# Side-chain changes in a nanobody against NinB

The starting design is a nanobody modelled against a largely helical surface of recombination protein NinB from Alcaligenaceae.

Target: MDKQVFVLSSSQVRRNAVLAVMEAGDNMRVEIKPKGRTPAQNAFSHAWYEEISEAFPEDDELGWKCYCKLHHGVPILRAEDEEFRLAYDGTIKGLAYEQKLLAMRVFPVTSRMNVGQLTKYANAVRDDFAARGLLLEVKGA

Starting nanobody: QVQLVESGGGLVQVGGSLRLSCVVSGSTFSDDNIGWYRQAPGKRREMVADIFPNGRIFYAGSVKGRFTISRDNAKKTSYLQMNNVKPEDTGVYYCRLFDGDYYWGQGTQVTVSS

Backbone model:
């Protein structure tokens, strides 16, 4: 049973979503929620960490993800999310650098981001690694 | 309050050398990432070199092999040694510190002349 997702961006898509609900079998669940990250946005972010780790073998994929969360994700959320800023400043900000990286393995950063914040994050990561000689590409439009 | 002060900029001949300094106050420094960025007239600010607390160093491709970044934690100072400078290296050089927030210095002008 495949998951169906509709972004209600037009009358036609809205009508298609209604039809899908009417044609759904019993024991199906319907979720209506604000537009979030696209599957493509999630996929390219994870593909980027793998690509980074291949170009820069000083760390593995998880290590580079933690670097990106700390260096590019934390500044965005500290500026735009007061609850995050207070929690981060009260717990992680005072740690030694290696301890900050360790905390990023479990501390929610990108999972707290809306679409606009994730776009800023992706741009910052791309710009950072372009400056280091790695051109990270967004697949498809 | 974190403050960064760059110095050492000036006029340098093509092929010459120059050393920039960034003195940091109001931070622990030893646990902070330090970077050097530059901005040429009409262009975006770009990363030049980056040095992490754990000793990892990264360079922009255009300066690799010519520039060397270093840090002295006792003096809370980062250095950028610029060797074999080219006209393309002309610009304002900024020091940047990251401790969970980003802090920038005022910049120091480097002008490469023939």
């Amino acid at each position: 049973m495949d998951k169906q997702v509709f972004v209600l961006s037009s009358s036609q898509v809205r009508r298609n979503a209604v039809l899908a609900v009417m044609e759904a079998g019993d024991n199906m669940r319907v979720e209506i929620k604000p537009k979030g990250r696209t599957p493509a946005q999630n996929a390219f972010s994870h593909a980027w960490y793998e690509e980074i780790s291949e170009a820069f073998p000083e760390d593995d994929e998880l290590g580079w993800k933690c670097y990106c969360k700390l260096h590019h994700g934390v500044p965005i959320l500290r500026a735009e999310d007061e609850e995050f800023r207070l929690a981060y400043d009260g717990t992680i900000k005072g740690l030694a650098y290696e301890q900050k990286l360790l905390a990023m393995r479990v501390f929610p950063v990108t999972s707290r981001m809306n679409v606009g914040q994730l776009t800023k994050y992706a741009n910052a990561v791309r710009d950072d690694f372009a400056a280091r000689g790695l051109l990270l590409e967004v697949k498809g439009a | 309050q974190v403050q960064l002060v760059e110095s050492g900029g000036g006029l340098v001949q093509v092929g010459g050398s120059l050393r920039l300094s960034c003195v940091v106050s109001g931070s622990t420094f030893s646990d902070d990432n330090i970077g050097w960025y530059r901005q040429a007239p009409g262009k975006r600010r770009e990363m030049v070199a980056d040095i992490f607390p754990n000793g990892r160093i990264f360079y922009a491709g255009s300066v690799k092999g010519r520039f060397t970044i270093s840090r002295d934690n006792a003096k809370k100072t980062s250095y950028l040694q610029m060797n074999n400078v080219k006209p393309e290296d002309t610009g304002v050089y900024y020091c940047r510190l990251f401790d969970g927030d980003y802090y920038w210095g005022q910049g120091t002008q480097v002008t490469v002349s023939s």

Numbering is sequential along each chain, without an antibody scheme. The binder's Phe52 and Phe58 (CDR2) and Phe98 (CDR3) cover a patch that includes target Trp64, Tyr67, Leu70, His71 and Tyr97. Around it, binder Arg44, Asp50, Arg56 and Asp101 form salt bridges with target Asp127, Arg132, Asp59 and Arg78, respectively.

All structures and binding effects here come from computation, not experiment. Each mutant is built on and compared with the best design so far, called the template.

## 1. Arginine in place of Phe58

Phe58 rests against target Trp64 and Arg132. The predicted outcome is a large loss of affinity, and no reliable pose emerges. Arginine probably gives up nonpolar packing while bringing a positive charge near Arg132.

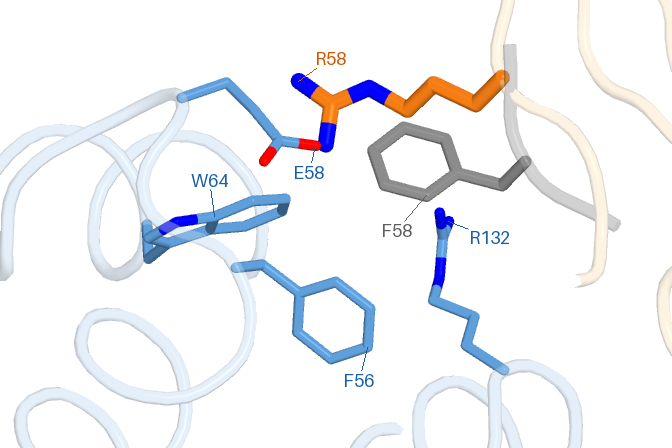
Arginine (orange) in place of Phe58 (gray), with target Trp64 and Arg132 among the residues in blue. The close-ups each come from a single predicted structure, whose polar contacts are dashed; only those that persist from model to model count as bonds in the text.

## 2. Glutamate in place of Phe52, serine in place of Phe58

Phe52 touches target Tyr67, His71 and Tyr97, and Phe58 touches Trp64 and Arg132. These substitutions are predicted to reduce affinity sharply. The binder cannot be placed with confidence, plausibly because polar side chains cover this aromatic patch poorly.

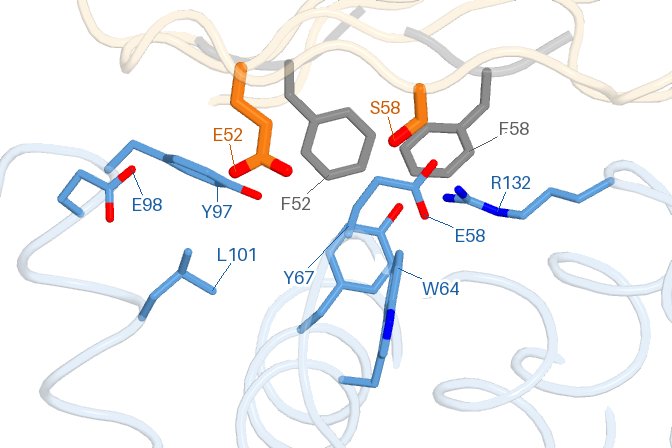
Glutamate and serine at positions 52 and 58, with target Trp64, Tyr67 and Tyr97.

## 3. Leucine in place of both Phe58 and Phe98

Phe58 meets target Trp64 and Arg132, while Phe98 lies on Leu70 and His71. The prediction flags an affinity loss. The pose is uncertain; leucine preserves hydrophobicity, so size or shape probably matters at one or both sites.

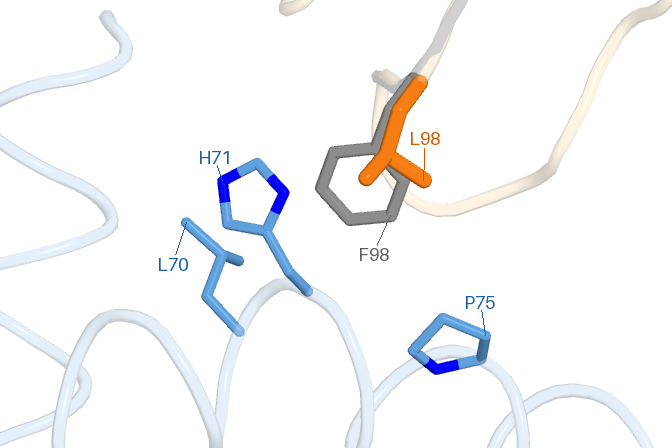
Leucine in place of Phe98, overlaid on the template's pose beside target Leu70 and His71.

## 4. Glutamine in place of Asp99

Asp99, in CDR3, hydrogen-bonds through its backbone to target Lys100. After the change, the binder is expected to hold on about as tightly as the template, which stays. Gln99 finds no lasting partner, suggesting that bond contributes little.

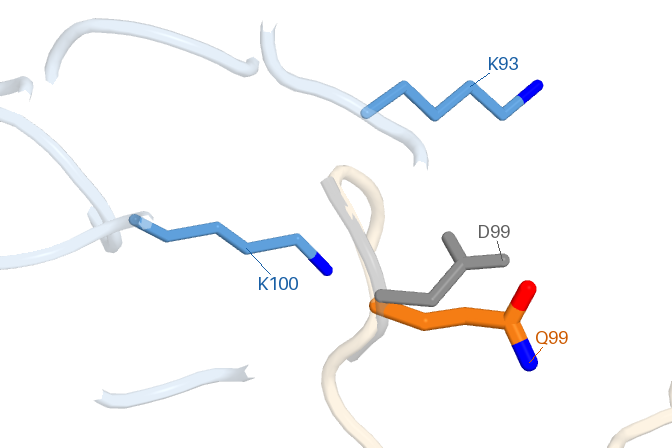
Glutamine in place of Asp99, with target Lys93 and Lys100.

## 5. Aspartate in place of Gly100

Gly100, in CDR3, only grazes target Val74, Pro75, Arg78 and Tyr88. The predicted outcome is a large gain of affinity, and this mutant becomes the template.

Asp100 packs against target Arg78 and Tyr88, hydrogen-bonds to Tyr88, and forms salt bridges with Lys93 and Lys100. Binder Asp99 also pairs with Lys100, and binder Phe98 reaches target Tyr97. Placing a carboxylate in this underused basic site apparently outweighs losing the salt bridges of binder Arg44 and Asp101 and a hydrogen bond from binder Tyr102.

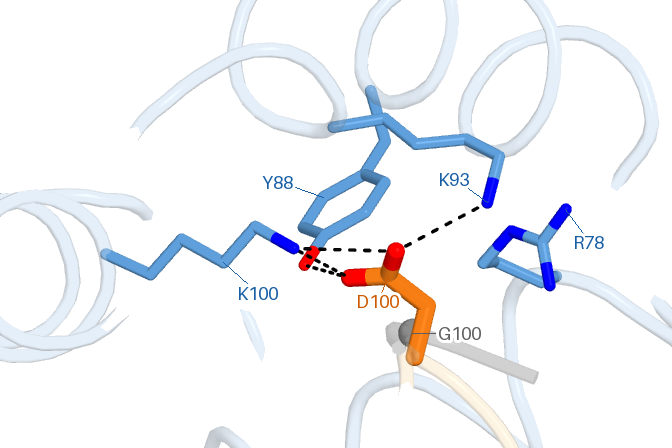
Aspartate in place of Gly100, with target Arg78, Tyr88, Lys93 and Lys100.

## 6. Methionine in place of Phe58

In this template, Phe58 contacts target Glu58 and Trp64. The substitution enhances computed affinity and is carried forward. Met58 keeps those neighbours and adds target Phe56, perhaps because a flexible nonpolar chain follows the surface better than a rigid ring.

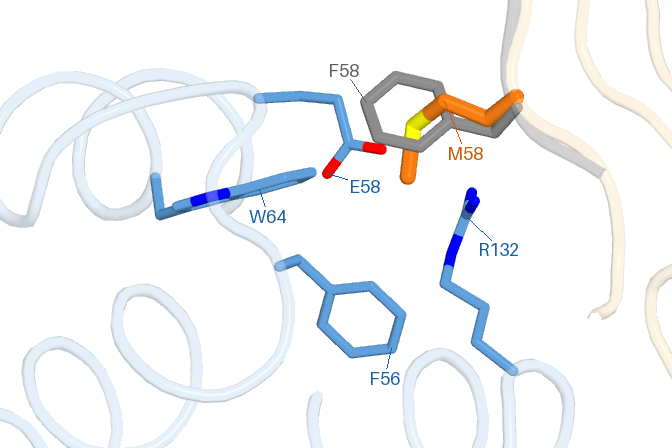
Methionine in place of Phe58, with target Phe56, Glu58 and Trp64.

## 7. Tryptophan in place of Phe52, asparagine in place of Arg96

Phe52 now sits against target Tyr67 and Tyr97, while Arg96 in CDR3 lies near the similarly charged target Arg132. The prediction points to an affinity gain, and both changes join the template.

Trp52 extends to target Trp64, Asn96 makes no consistent contact, and binder Asn33 gains packing and a hydrogen bond with target Tyr97. A broader ring, relief of repulsion, or both could be responsible.

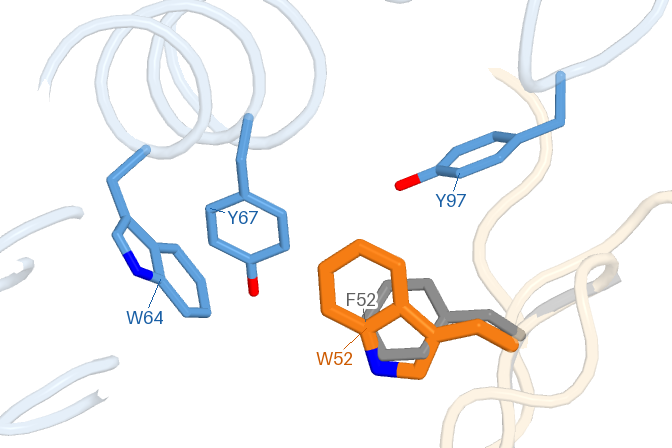
Tryptophan in place of Phe52, with target Trp64, Tyr67 and Tyr97.

## 8. Valine in place of Asn33

Asn33, in CDR1, touches target His71 and Tyr97 and hydrogen-bonds to the latter. With valine, the modelled grip is about as tight as before, and the template stays. Val33 preserves the packing without the hydrogen bond, so that bond seems dispensable.

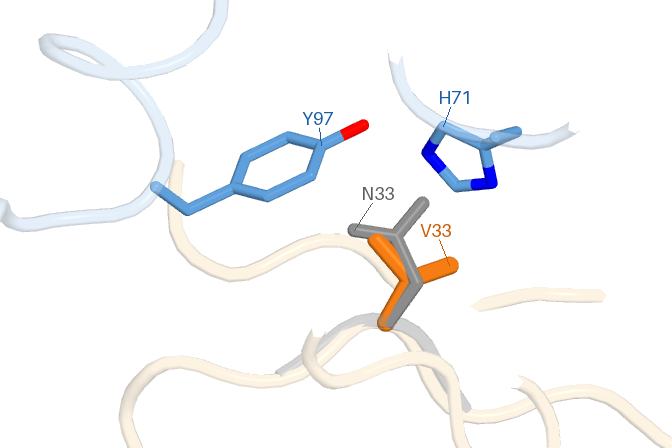
Valine in place of Asn33, with target His71 and Tyr97.

## 9. Threonine in place of Phe98

Phe98 spans target Leu70, His71 and Tyr97. The predicted result is a large loss of affinity. Thr98 offers only a hydrogen bond to His71, and CDR1 loses contacts with His71 and Tyr97. New packing by binder Asp99 and Asp100 apparently cannot replace the ring.

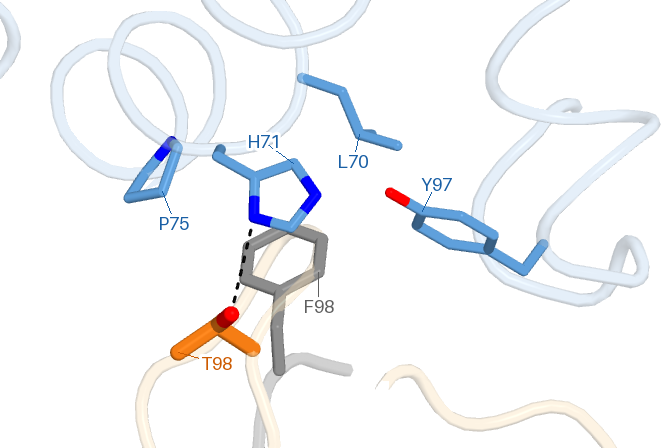
Threonine in place of Phe98, with target Leu70, His71 and Tyr97.

## 10. Phenylalanine in place of Asp31, serine in place of Met58

Asp31, in CDR1, lies against target Ala96 and Tyr97 and hydrogen-bonds to the Tyr97 backbone. Met58 covers target Phe56, Glu58 and Trp64. Together the substitutions reduce predicted affinity.

Both new side chains merely brush the target, and binder Arg56 loses its salt bridge to target Asp59. Either change could account for the loss.

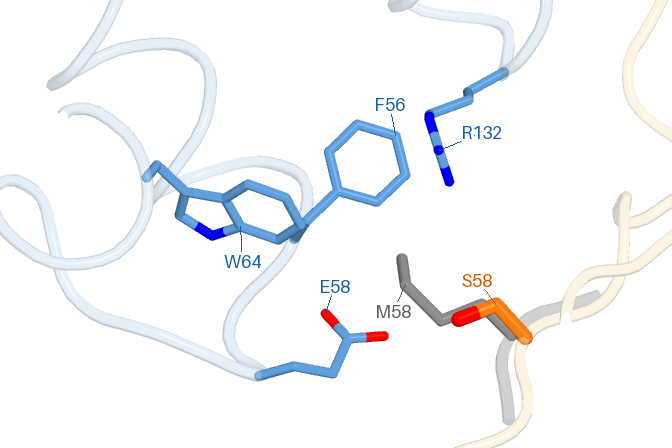
Serine in place of Met58, with target Phe56, Glu58 and Trp64.

## 11. Glutamate in place of Asp101

Asp101, in CDR3, now only skims target Pro75. The prediction suggests little effect on affinity, so the template stays. The longer Glu101 forms a salt bridge with target Arg78, but the cost of shedding water and ordering the side chain may cancel its benefit.

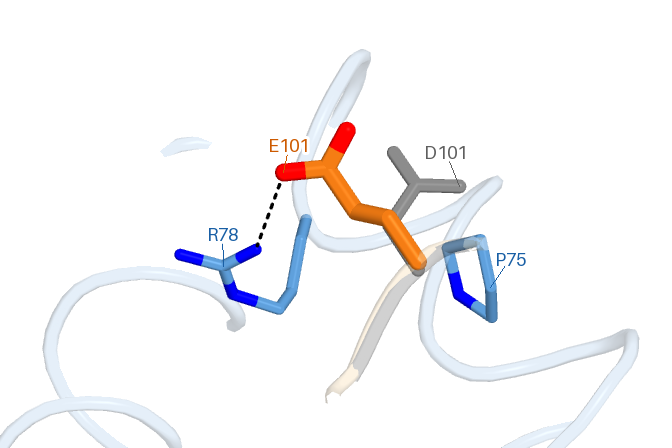
Glutamate in place of Asp101, with target Pro75 and Arg78.

## 12. Glycine in place of Asp50

Asp50, in CDR2, pairs with target Arg132. After this change, the binder is expected to hold on far more loosely than the template. No dependable pose is found. Glycine removes the salt bridge and may also loosen the strand supporting CDR2.

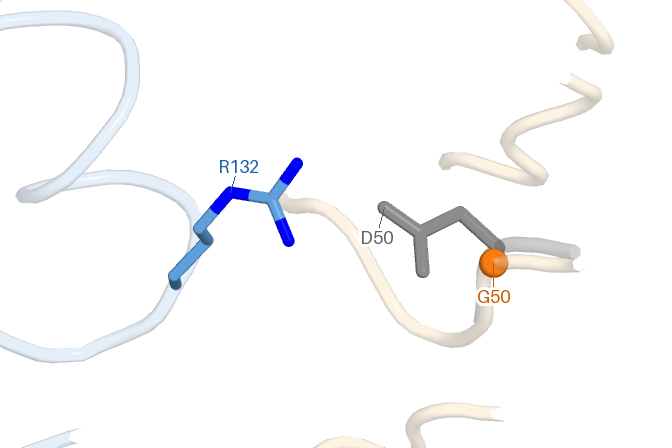
Glycine in place of Asp50, overlaid on the template's pose beside target Arg132.

## 13. Glycine in place of Pro53

Pro53, in CDR2, leans on target Tyr97. The predicted outcome is essentially unchanged affinity, and proline stays. Gly53 hardly reaches Tyr97, but binder Asn54 now packs there, which may compensate.

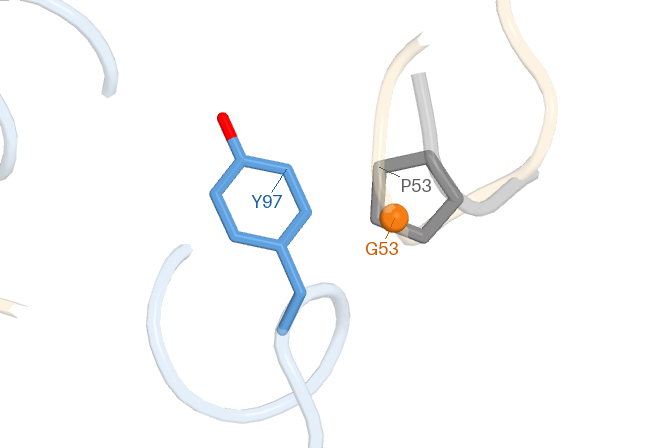
Glycine in place of Pro53, with target Tyr97.

## 14. Glutamine in place of Asp31, histidine in place of Asn33

Both original residues touch and hydrogen-bond to target Tyr97, with Asp31 also meeting Ala96 and Asn33 meeting His71. The substitutions are about neutral for computed affinity and are not kept.

Gln31 retains Ala96 and the bond to the Tyr97 backbone, and His33 retains His71. Binder Trp52 gains a hydrogen bond to Tyr97 but leaves target Trp64, and binder Phe98 leaves Tyr97. Such exchanges may roughly balance.

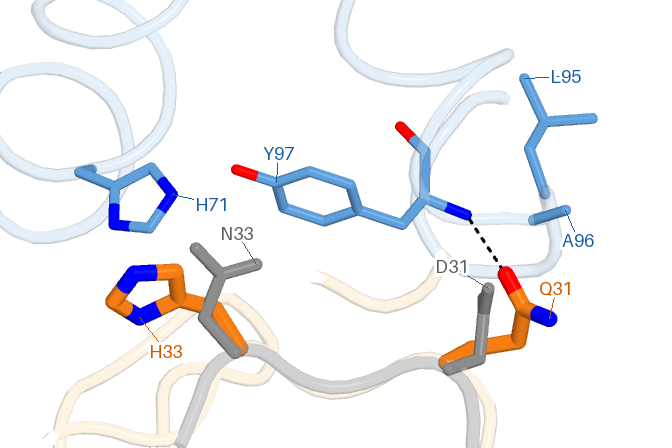
Glutamine and histidine at positions 31 and 33, with target His71, Ala96 and Tyr97.

## 15. Leucine in place of Phe98, methionine in place of Asp99

Phe98 covers target Leu70, His71 and Tyr97, and Asp99 pairs with target Lys100. The prediction flags a large affinity loss. Leu98 reaches only His71, Met99 makes glancing contacts, and binder Asp31 lets go of Tyr97. Reduced packing and the missing salt bridge may both contribute.

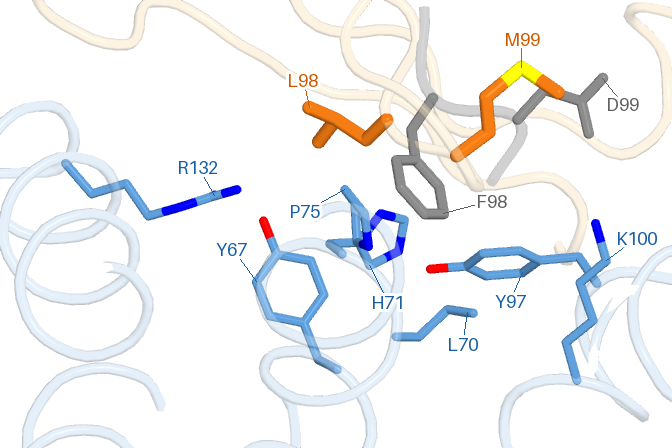
Leucine and methionine at positions 98 and 99, with target Leu70, His71, Tyr97 and Lys100.

## 16. Aspartate in place of Phe98

The ring being replaced lies on target Leu70, His71 and Tyr97. With aspartate, the binder is predicted to hold on much more loosely. Its placement is uncertain, but burying a carboxylate against this largely nonpolar surface is probably costly.

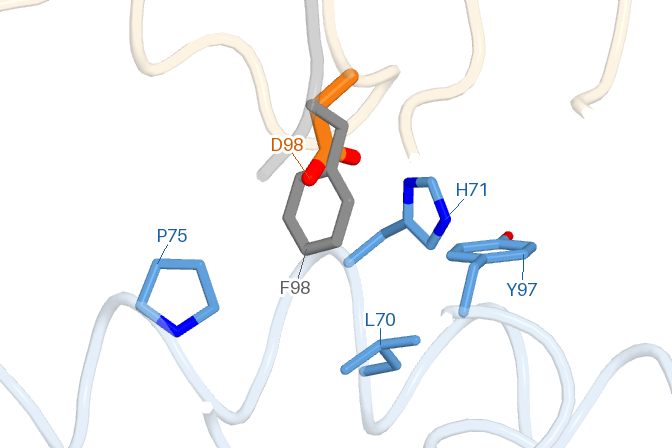
Aspartate in place of Phe98, overlaid on the template's pose beside target Leu70, His71 and Tyr97.

## 17. Glycine in place of Phe98

Phe98 again starts against target Leu70, His71 and Tyr97. The predicted outcome is a large loss of affinity, with no trustworthy pose. Glycine adds no charge, suggesting that losing the ring is damaging in itself, though extra loop flexibility may contribute.

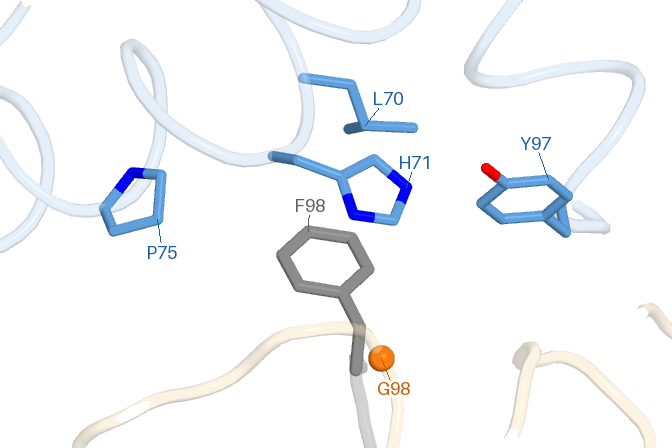
Glycine in place of Phe98, overlaid on the template's pose beside target Leu70, His71 and Tyr97.

## What NinB wants from a binder

The best design is mutant 7, predicted to bind far better than the start. It carries Trp52, Met58, Asn96 and Asp100.

Final nanobody: QVQLVESGGGLVQVGGSLRLSCVVSGSTFSDDNIGWYRQAPGKRREMVADIWPNGRIMYAGSVKGRFTISRDNAKKTSYLQMNNVKPEDTGVYYCNLFDDDYYWGQGTQVTVSS

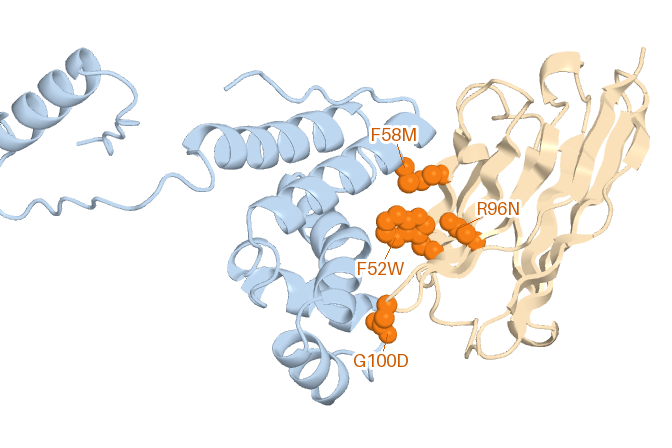
The final complex, with NinB pale blue, the nanobody pale orange and the changed side chains as orange spheres.

The predictions favor large nonpolar side chains over the target's aromatic patch: phenylalanine at binder position 98 against Leu70, His71 and Tyr97, and methionine at 58 against Phe56 and Trp64. An aromatic residue suits position 52, although tryptophan's benefit cannot be separated from that of replacing Arg96.

They also favor acids facing the target's basic residues. Binder Asp100, beside target Tyr88, Lys93 and Lys100, gives the largest predicted gain, and binder Asp50 is worth keeping opposite target Arg132. Binder positions 33, 53 and 101 tolerate the changes tried, and an added salt bridge does not automatically help.

The predictions argue against shrinking or charging position 98, stripping the side chain from 50, and putting arginine, or probably serine, at 58. Positive charge near target Arg132 also looks best avoided.